The target was aspartate 1-decarboxylase from Bacteroidota.

Target sequence: MLIHIMKSKIHRVKITQANVDYIGSITIDPVLMNAANIVAGEKVQVLNVSNGERLETYVIPGDTVGQIGINGPAALKMRINDIIIIVSYAMLNQNEAQTYKPTILFPNETNNSILE

Starting binder: SLKRERAILYKLYKLARGDPELMQMWNALAKVFIAIVRSESPEEKKELEKEFARRAKELAKAIAEKARAQQ

Predicted complex (target, then binder):
């Protein structure tokens, strides 16, 4: 039986850009994407720790250290400096899921970097 | 300091993006960078830093070769 299991989590990053007029997406620093095993176009859930909002969107790569951009109408609910959690899921056979280890990052909340 | 390596990584990303072969090399370089950040062994860090320099040089050469071949 296939189940949805957490594949990747970027735990607590600060939104650095919010562009309501852009096409719906989340822009993520490509080094964070690589570290979290997230690819361009991947569907993610975004949870806003600051206000409890939750949404689904797709990832596009940025090009700047610590870049986290909320694009489209979601920017009305998620503002610059809000703290968010980004999660992606995979479909695994239930037996495979028992030994699967998700990739979880805890970046520095001040600069969204994995450098201490 | 890893700040120099980080700057190189983003610079090469901007030059590699959009090319699948170059992006495979960039992804491997990024994995080495992440391994340096996570390492707790000074000896392991030194070896990984040498690996980073080697892979960064190789990627820079591949970028230049593709740029010349597009003439």
């Amino acid at each position: 039986m296939l189940i949805h299991i957490m594949k990747s989590k970027i735990h607590r990053v600060k939104i650095t850009q919010a562009n309501v007029d852009y096409i719906g997406s989340i822009t993520i620093d490509p080094v964070l994407m690589n570290a979290a095993n997230i690819v361009a176009g991947e569907k993610v859930q975004v949870l806003n720790v600051s206000n409890g909002e939750r949404l689904e969107t797709y990832v596009i790569p940025g090009d700047t250290v610590g870049q986290i951009g909320i694009n489209g109408p979601a920017a009305l609910k998620m503002r610059i400096n809000d703290i968010i959690i980004i999660v992606s899921y995979a479909m695994l056979n239930q037996n495979e899921a028992q030994t699967y280890k998700p990739t979880i990052l805890f970046p520095n909340e001040t600069n969204n970097s994995i450098l201490e | 300091s890893l700040k120099r390596e980080r700057a190189i990584l983003y610079k090469l990303y901007k030059l590699a993006r959009g090319d699948p072969e170059l992006m495979q090399m960039w992804n491997a370089l990024a994995k080495v960078f992440i391994a340096i950040v996570r390492s707790e062994s000074p000896e392991e860090k030194k070896e990984l830093e040498k690996e980073f320099a080697r892979r960064a040089k190789e990627l820079a050469k591949a970028i230049a070769e593709k740029a010349r071949a597009q003439q």

All structures and effects described here are model predictions, and none has been checked by experiment.

The first variant put K3E+R6Y+Y10M into the binder's first helix. Predicted affinity rose. R6 had lain against target V65 and L115 and hydrogen-bonded to S113. Y6 gave up that bond but kept the packing, reached target V31, and took over the hydrogen bond to target D29 previously made by Y10. The flexible M10 settled against target P30, D63, T64 and V65, while E3 touched target L115, where K3 had made no steady contact. A tyrosine plausibly suits this patch by offering both a ring for the nonpolar side chains and a hydroxyl for the aspartate, though no swap was isolated. This variant became the current lead.

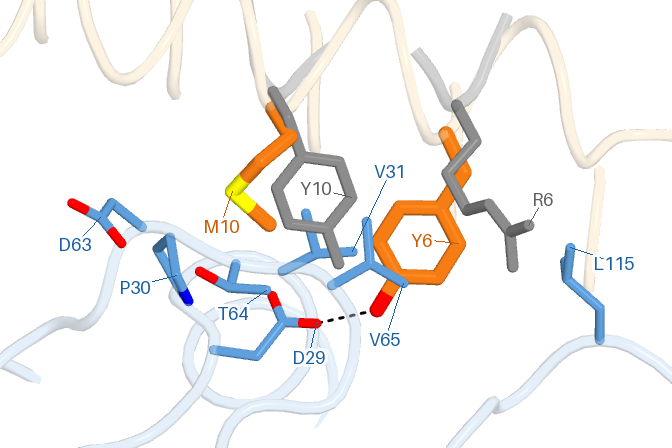
Binder swaps Y10M and R6Y, with old side chains in gray, new ones in orange, and target residues including D29, P30, V31 and V65 in blue. Each close-up shows one of several predicted models, with close polar atoms joined by dashes; the text counts only contacts that most of the models share.

With Y6N+A69E, predicted affinity fell sharply, and no reliable pose emerged. Binder A69, in the third helix, had no steady target contact, so suspicion fell on position 6. Asparagine can hydrogen-bond, but is probably too short to span target D29, V31, V65 and L115 as tyrosine did.

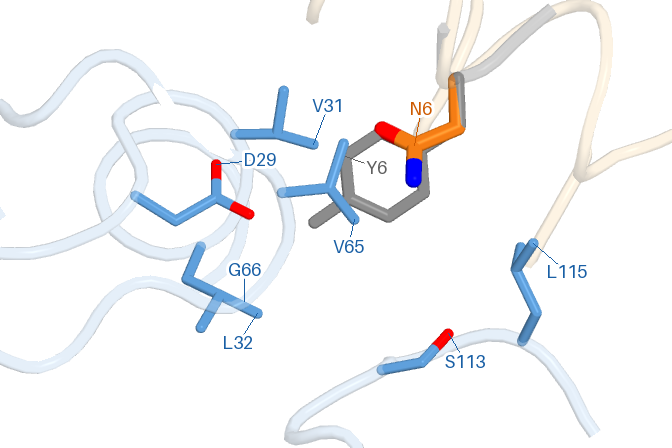
Y6N overlaid on the lead's pose, near target D29, V31, V65 and L115.

Y13N+R38Y left the prediction about level, and the lead was kept. Binder N13 still touched target P30 but lost P61, which the binder's loop residue R17 picked up along with a hydrogen bond to the G62 backbone. In the second helix, R38 had hydrogen-bonded to the backbone of target A35, whereas Y38 only grazed target L105 and I114. Gains and losses may have cancelled.

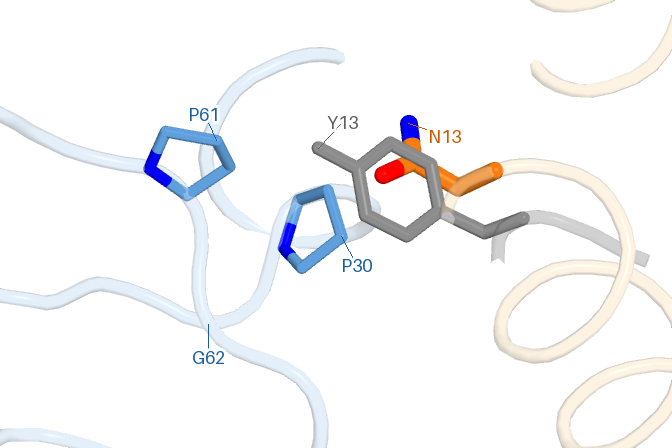
Y13N beside target P30, P61 and G62.

Y13F+K31Y+F33L came out behind in the prediction. Binder F13 retained the tyrosine's packing on target P30 and P61. However, Y31 merely brushed target N34, to which K31 had hydrogen-bonded, and L33 scarcely reached target V31, whereas F33 had covered both V31 and L115. The salt bridge from binder R17 to target D63 also disappeared. Any of these losses could have contributed.

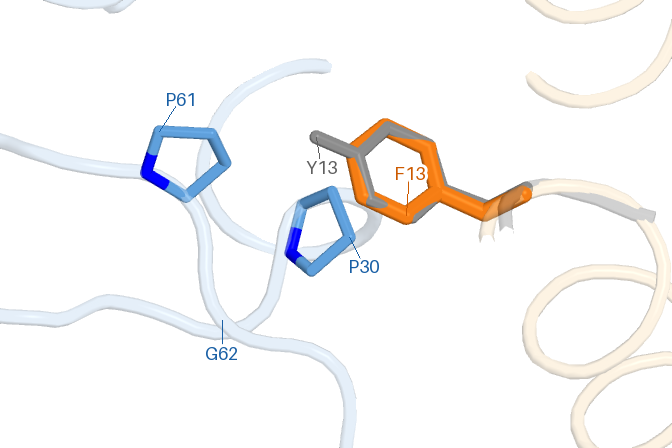
Y13F with target P30, P61 and G62.

For Y13M+R17Y+I34A, predicted affinity dropped steeply and the binder could not be placed with confidence. Methionine replaced the ring lying on target P30 and P61. The other swaps looked more costly, since tyrosine lacks the charge with which R17 paired with target D63, and alanine offers little of the surface that binder I34 laid against target N34 and A35.

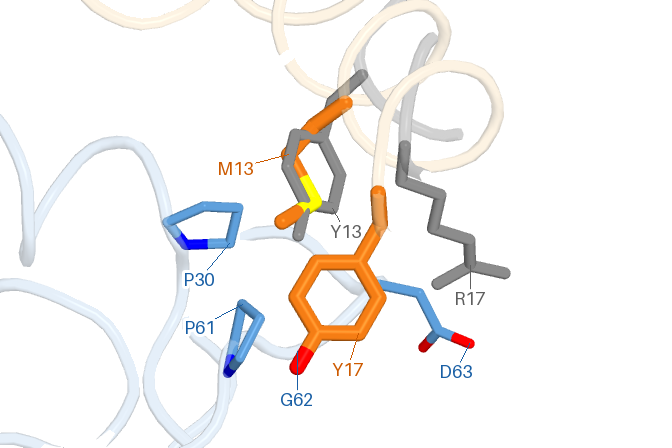
Y13M and R17Y near target P30, P61, G62 and D63.

Y6H+A30Q finished far behind in the prediction, without a dependable pose. Histidine is shorter and more polar than tyrosine and may not bridge target D29 and the nonpolar residues beside it. Binder A30 had sat against target N34, where a glutamine might be crowded.

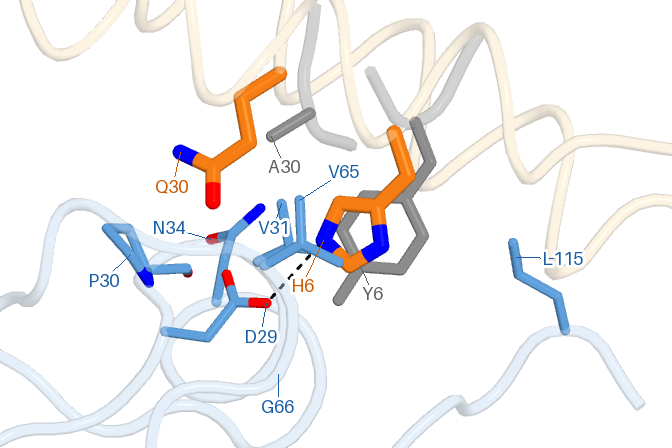
Y6H and A30Q among target D29, V31, N34 and V65.

A30L+R38F brought a large fall in predicted affinity. Binder L30 touched target V31 as well as N34, but its neighbors lost ground: W26 left target V31, N27 lost its hydrogen bond to target N34, and Y13 left target P61. F38 gave up the hydrogen bond to the target A35 backbone and only skimmed L105. Since an aromatic at 38 had been tolerated alongside Y13N, the likelier cause was leucine wedging into a space suited to alanine.

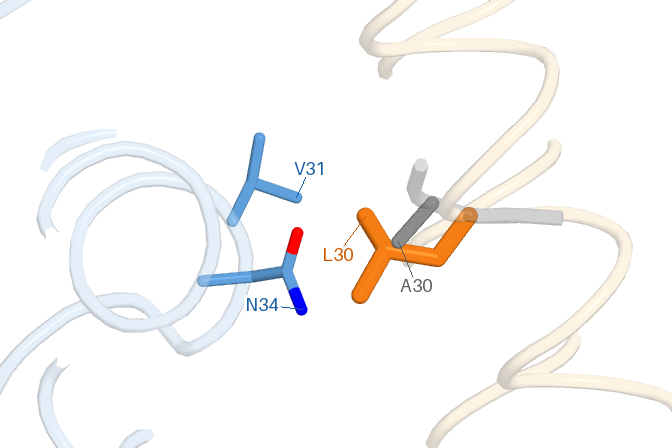
A30L next to target V31 and N34.

Predicted affinity also fell a long way with E3W+Y6F+F33Y, which yielded no trustworthy pose. F6 lacked the hydroxyl needed to hydrogen-bond to target D29, while Y33 added one to a ring that had rested on nonpolar target V31 and L115. W3 introduced bulk where E3 had touched target L115. Their separate costs could not be told apart.

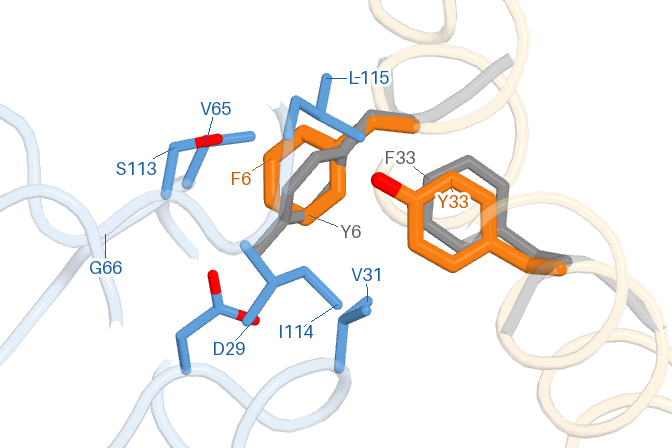
Y6F and F33Y superimposed on the lead's pose, with target D29, V31, V65 and L115.

The current lead stayed ahead of L2Q+M10F+K14F in the prediction. Binder Q2 touched target L115 as leucine had. F10 added target D29 and V31 to the methionine's contacts, and F14 added target P30 and G62 to the lysine's contact with D63. Yet binder W26 shifted from target P30 and V31 to N34, and R17 lost its salt bridge. The new rings seemed to gain their contacts at the expense of existing ones.

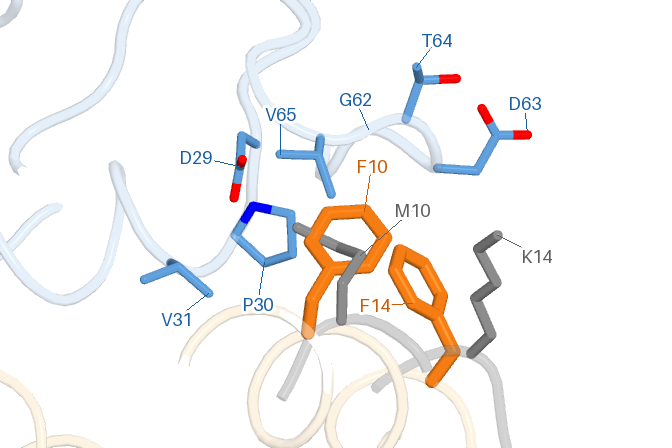
M10F and K14F against target D29, P30, V31, G62 and D63.

K14Y+F33R sent predicted affinity far down and left the pose uncertain. The first swap removed a positive charge beside target D63. The second put one where binder F33 had covered target V31 and L115, a greasy surface that would do little to repay arginine for shedding water.

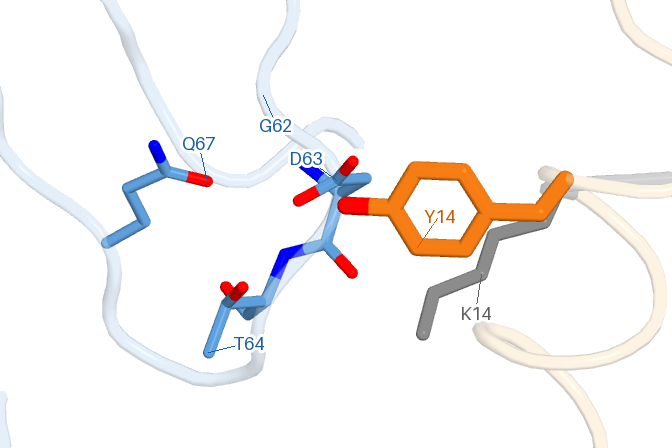
K14Y laid onto the lead's pose, near target G62, D63, T64 and Q67.

Y6K+M10Y+V37K trailed badly in the prediction, with no convincing placement. Restoring binder Y10 did not make up for the accompanying swaps. Lysines replaced both the Y6 ring and V37, which had packed on target I114, so two largely nonpolar contacts would have had to accommodate charges.

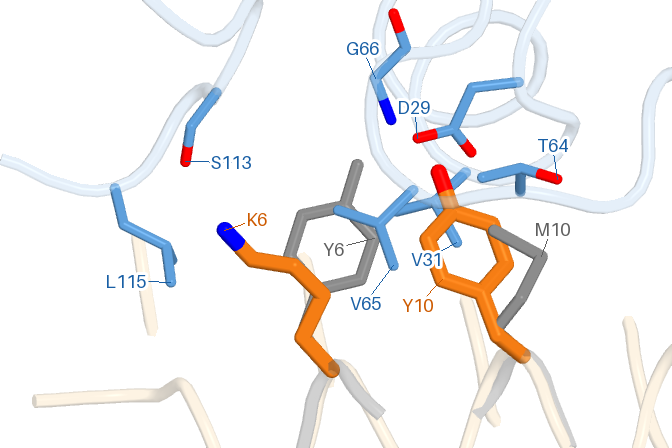
M10Y and Y6K overlaid on the lead's pose, with target D29, V31, T64, V65 and L115.

Y6R+M10E lowered predicted affinity greatly, and its pose was likewise unresolved. Arginine had occupied binder position 6 at the start, but with Y10 present to hydrogen-bond to target D29. This variant had neither tyrosine, and E10 would have brought a negative charge close to target D29 and D63, probably an unfavorable pairing.

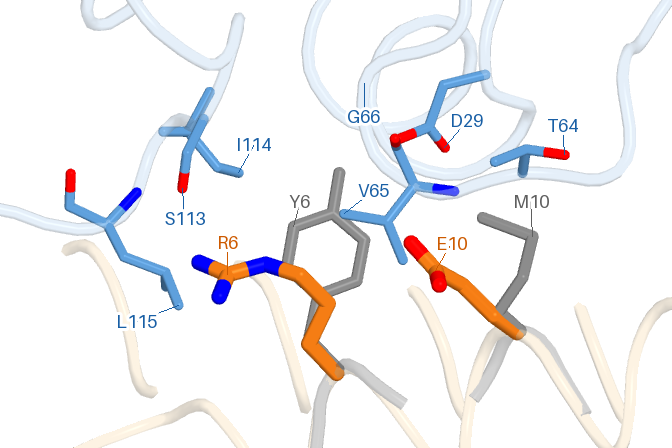
Y6R and M10E set on the lead's pose, near target D29, T64, V65 and L115.

E3L+K31R made no real difference to predicted affinity, and neither swap was carried forward. Binder L3 touched target L115 just as glutamate had, suggesting that this contact did not depend on charge. R31 only brushed target N34, so the lysine's hydrogen bond appeared dispensable in this setting.

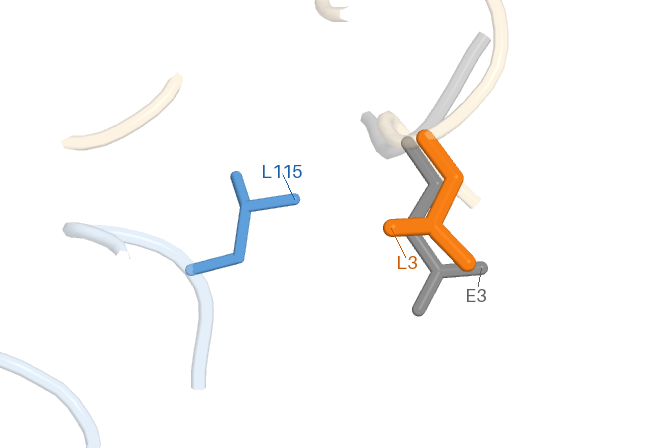
E3L beside target L115.

M10K+K31N+R38V ended far behind in the prediction, and no pose was well supported. Lysine would have placed a charge where binder M10 nestled against target P30, T64 and V65, and nearby D63 apparently did not compensate. N31 shortened the side chain reaching target N34, and V38 could not hydrogen-bond to the target A35 backbone. Positions 31 and 38 had tolerated other swaps, making K10 the main suspect.

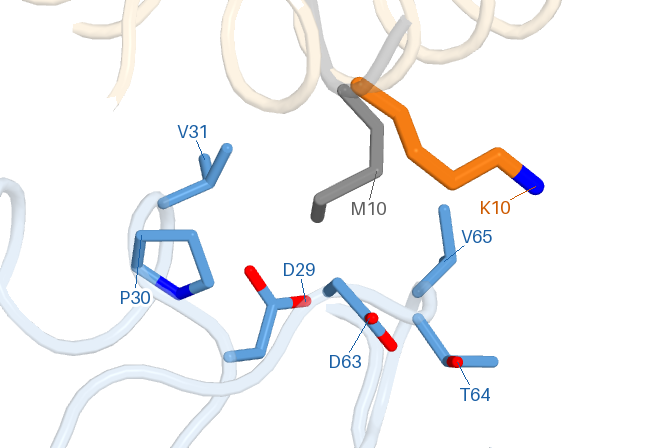
M10K superimposed on the lead's pose, among target D29, P30, D63, T64 and V65.

Under Y6L+N27R, predicted affinity fell heavily and the model found no firm pose. Leucine kept binder position 6 hydrophobic but could not hydrogen-bond to target D29. Arginine replaced the compact N27, which had hydrogen-bonded to target N34, so both helices may have lost a polar anchor.

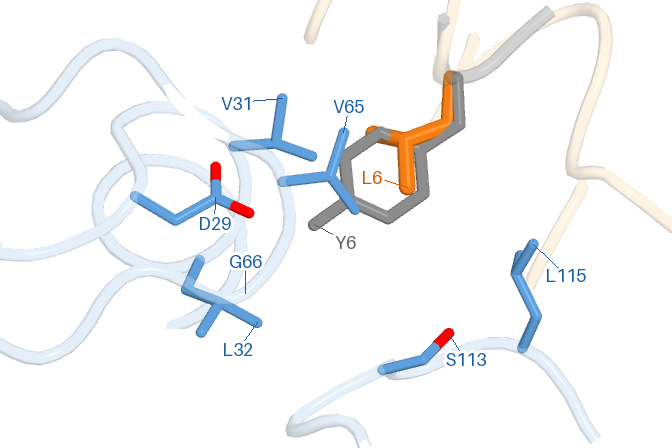
Y6L placed on the lead's pose, with target D29, V31, V65 and L115.

Y6E+A30V came out far behind in the prediction. Binder E6 packed on target V65 and L115 and hydrogen-bonded to S113, much like the original arginine, but lost V31 and D29, whose charge would repel it. V30 still touched target N34, and binder F33 gained target I114. Meanwhile, binder I34 left target N34, and both the R17 salt bridge and the R38 hydrogen bond vanished, suggesting a shift across the interface.

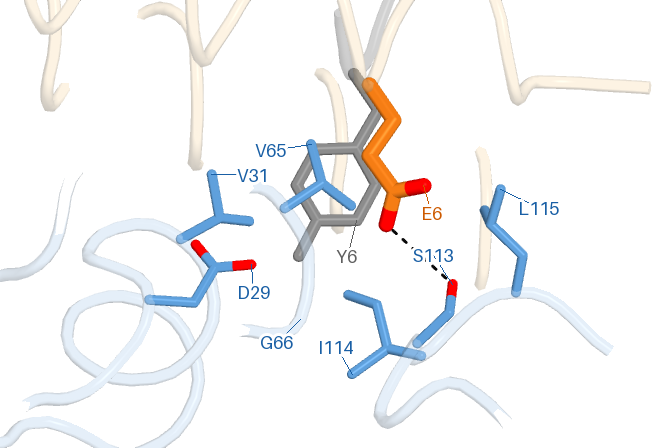
Y6E near target D29, V65, S113 and L115.

With Y13I+K31Q, predicted affinity rose. Binder I13 kept the contact with target P30 and traded P61 for D63, while Q31 preserved the hydrogen bond to target N34 without a charge. Binder Y6 gained target S113, and I34 reached target V31 as L9 left it. A compact branched side chain at 13 may have let the helices seat better, but the contacts did not show which swap was responsible. Both were kept.

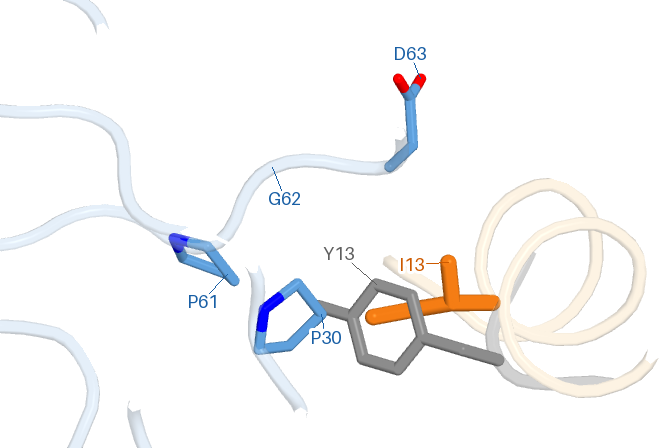
Y13I with target P30, P61, G62 and D63.

That variant was the best overall. It carried K3E+R6Y+Y10M+Y13I+K31Q, had a confidently modelled interface, and came out far ahead of the starting binder in the prediction.

Final binder: SLEREYAILMKLIKLARGDPELMQMWNALAQVFIAIVRSESPEEKKELEKEFARRAKELAKAIAEKARAQQ

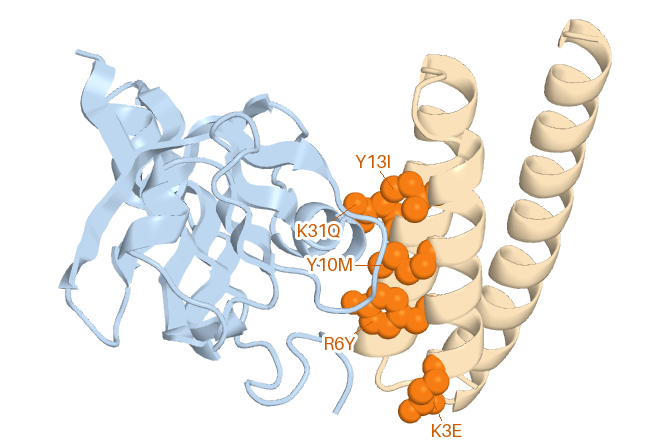
The final complex, with the target in pale blue, the binder in pale orange, and side chains that differ from the start as orange spheres.

Although swaps were only ever tried in combination, the predictions favored a binder that covers target P30, V31, V65, I114 and L115 with nonpolar surface and supplies polar partners for D29, D63 and N34. Tyrosine at binder position 6 did both jobs, and every variant that replaced it fell far behind. Position 10 was best served by a flexible, uncharged methionine, and position 30 by a small alanine. The favored design also had nonpolar binder I13, W26, F33, I34 and V37, positive K14 and R17 facing target D63, and the amides N27 and Q31 facing target N34. Binder positions 3, 13, 31 and 38 allowed some latitude. The predictions argued against charges at binder positions 10, 33 and 37, larger side chains at 30, and added bulk that displaces W26 or breaks the R17 salt bridge.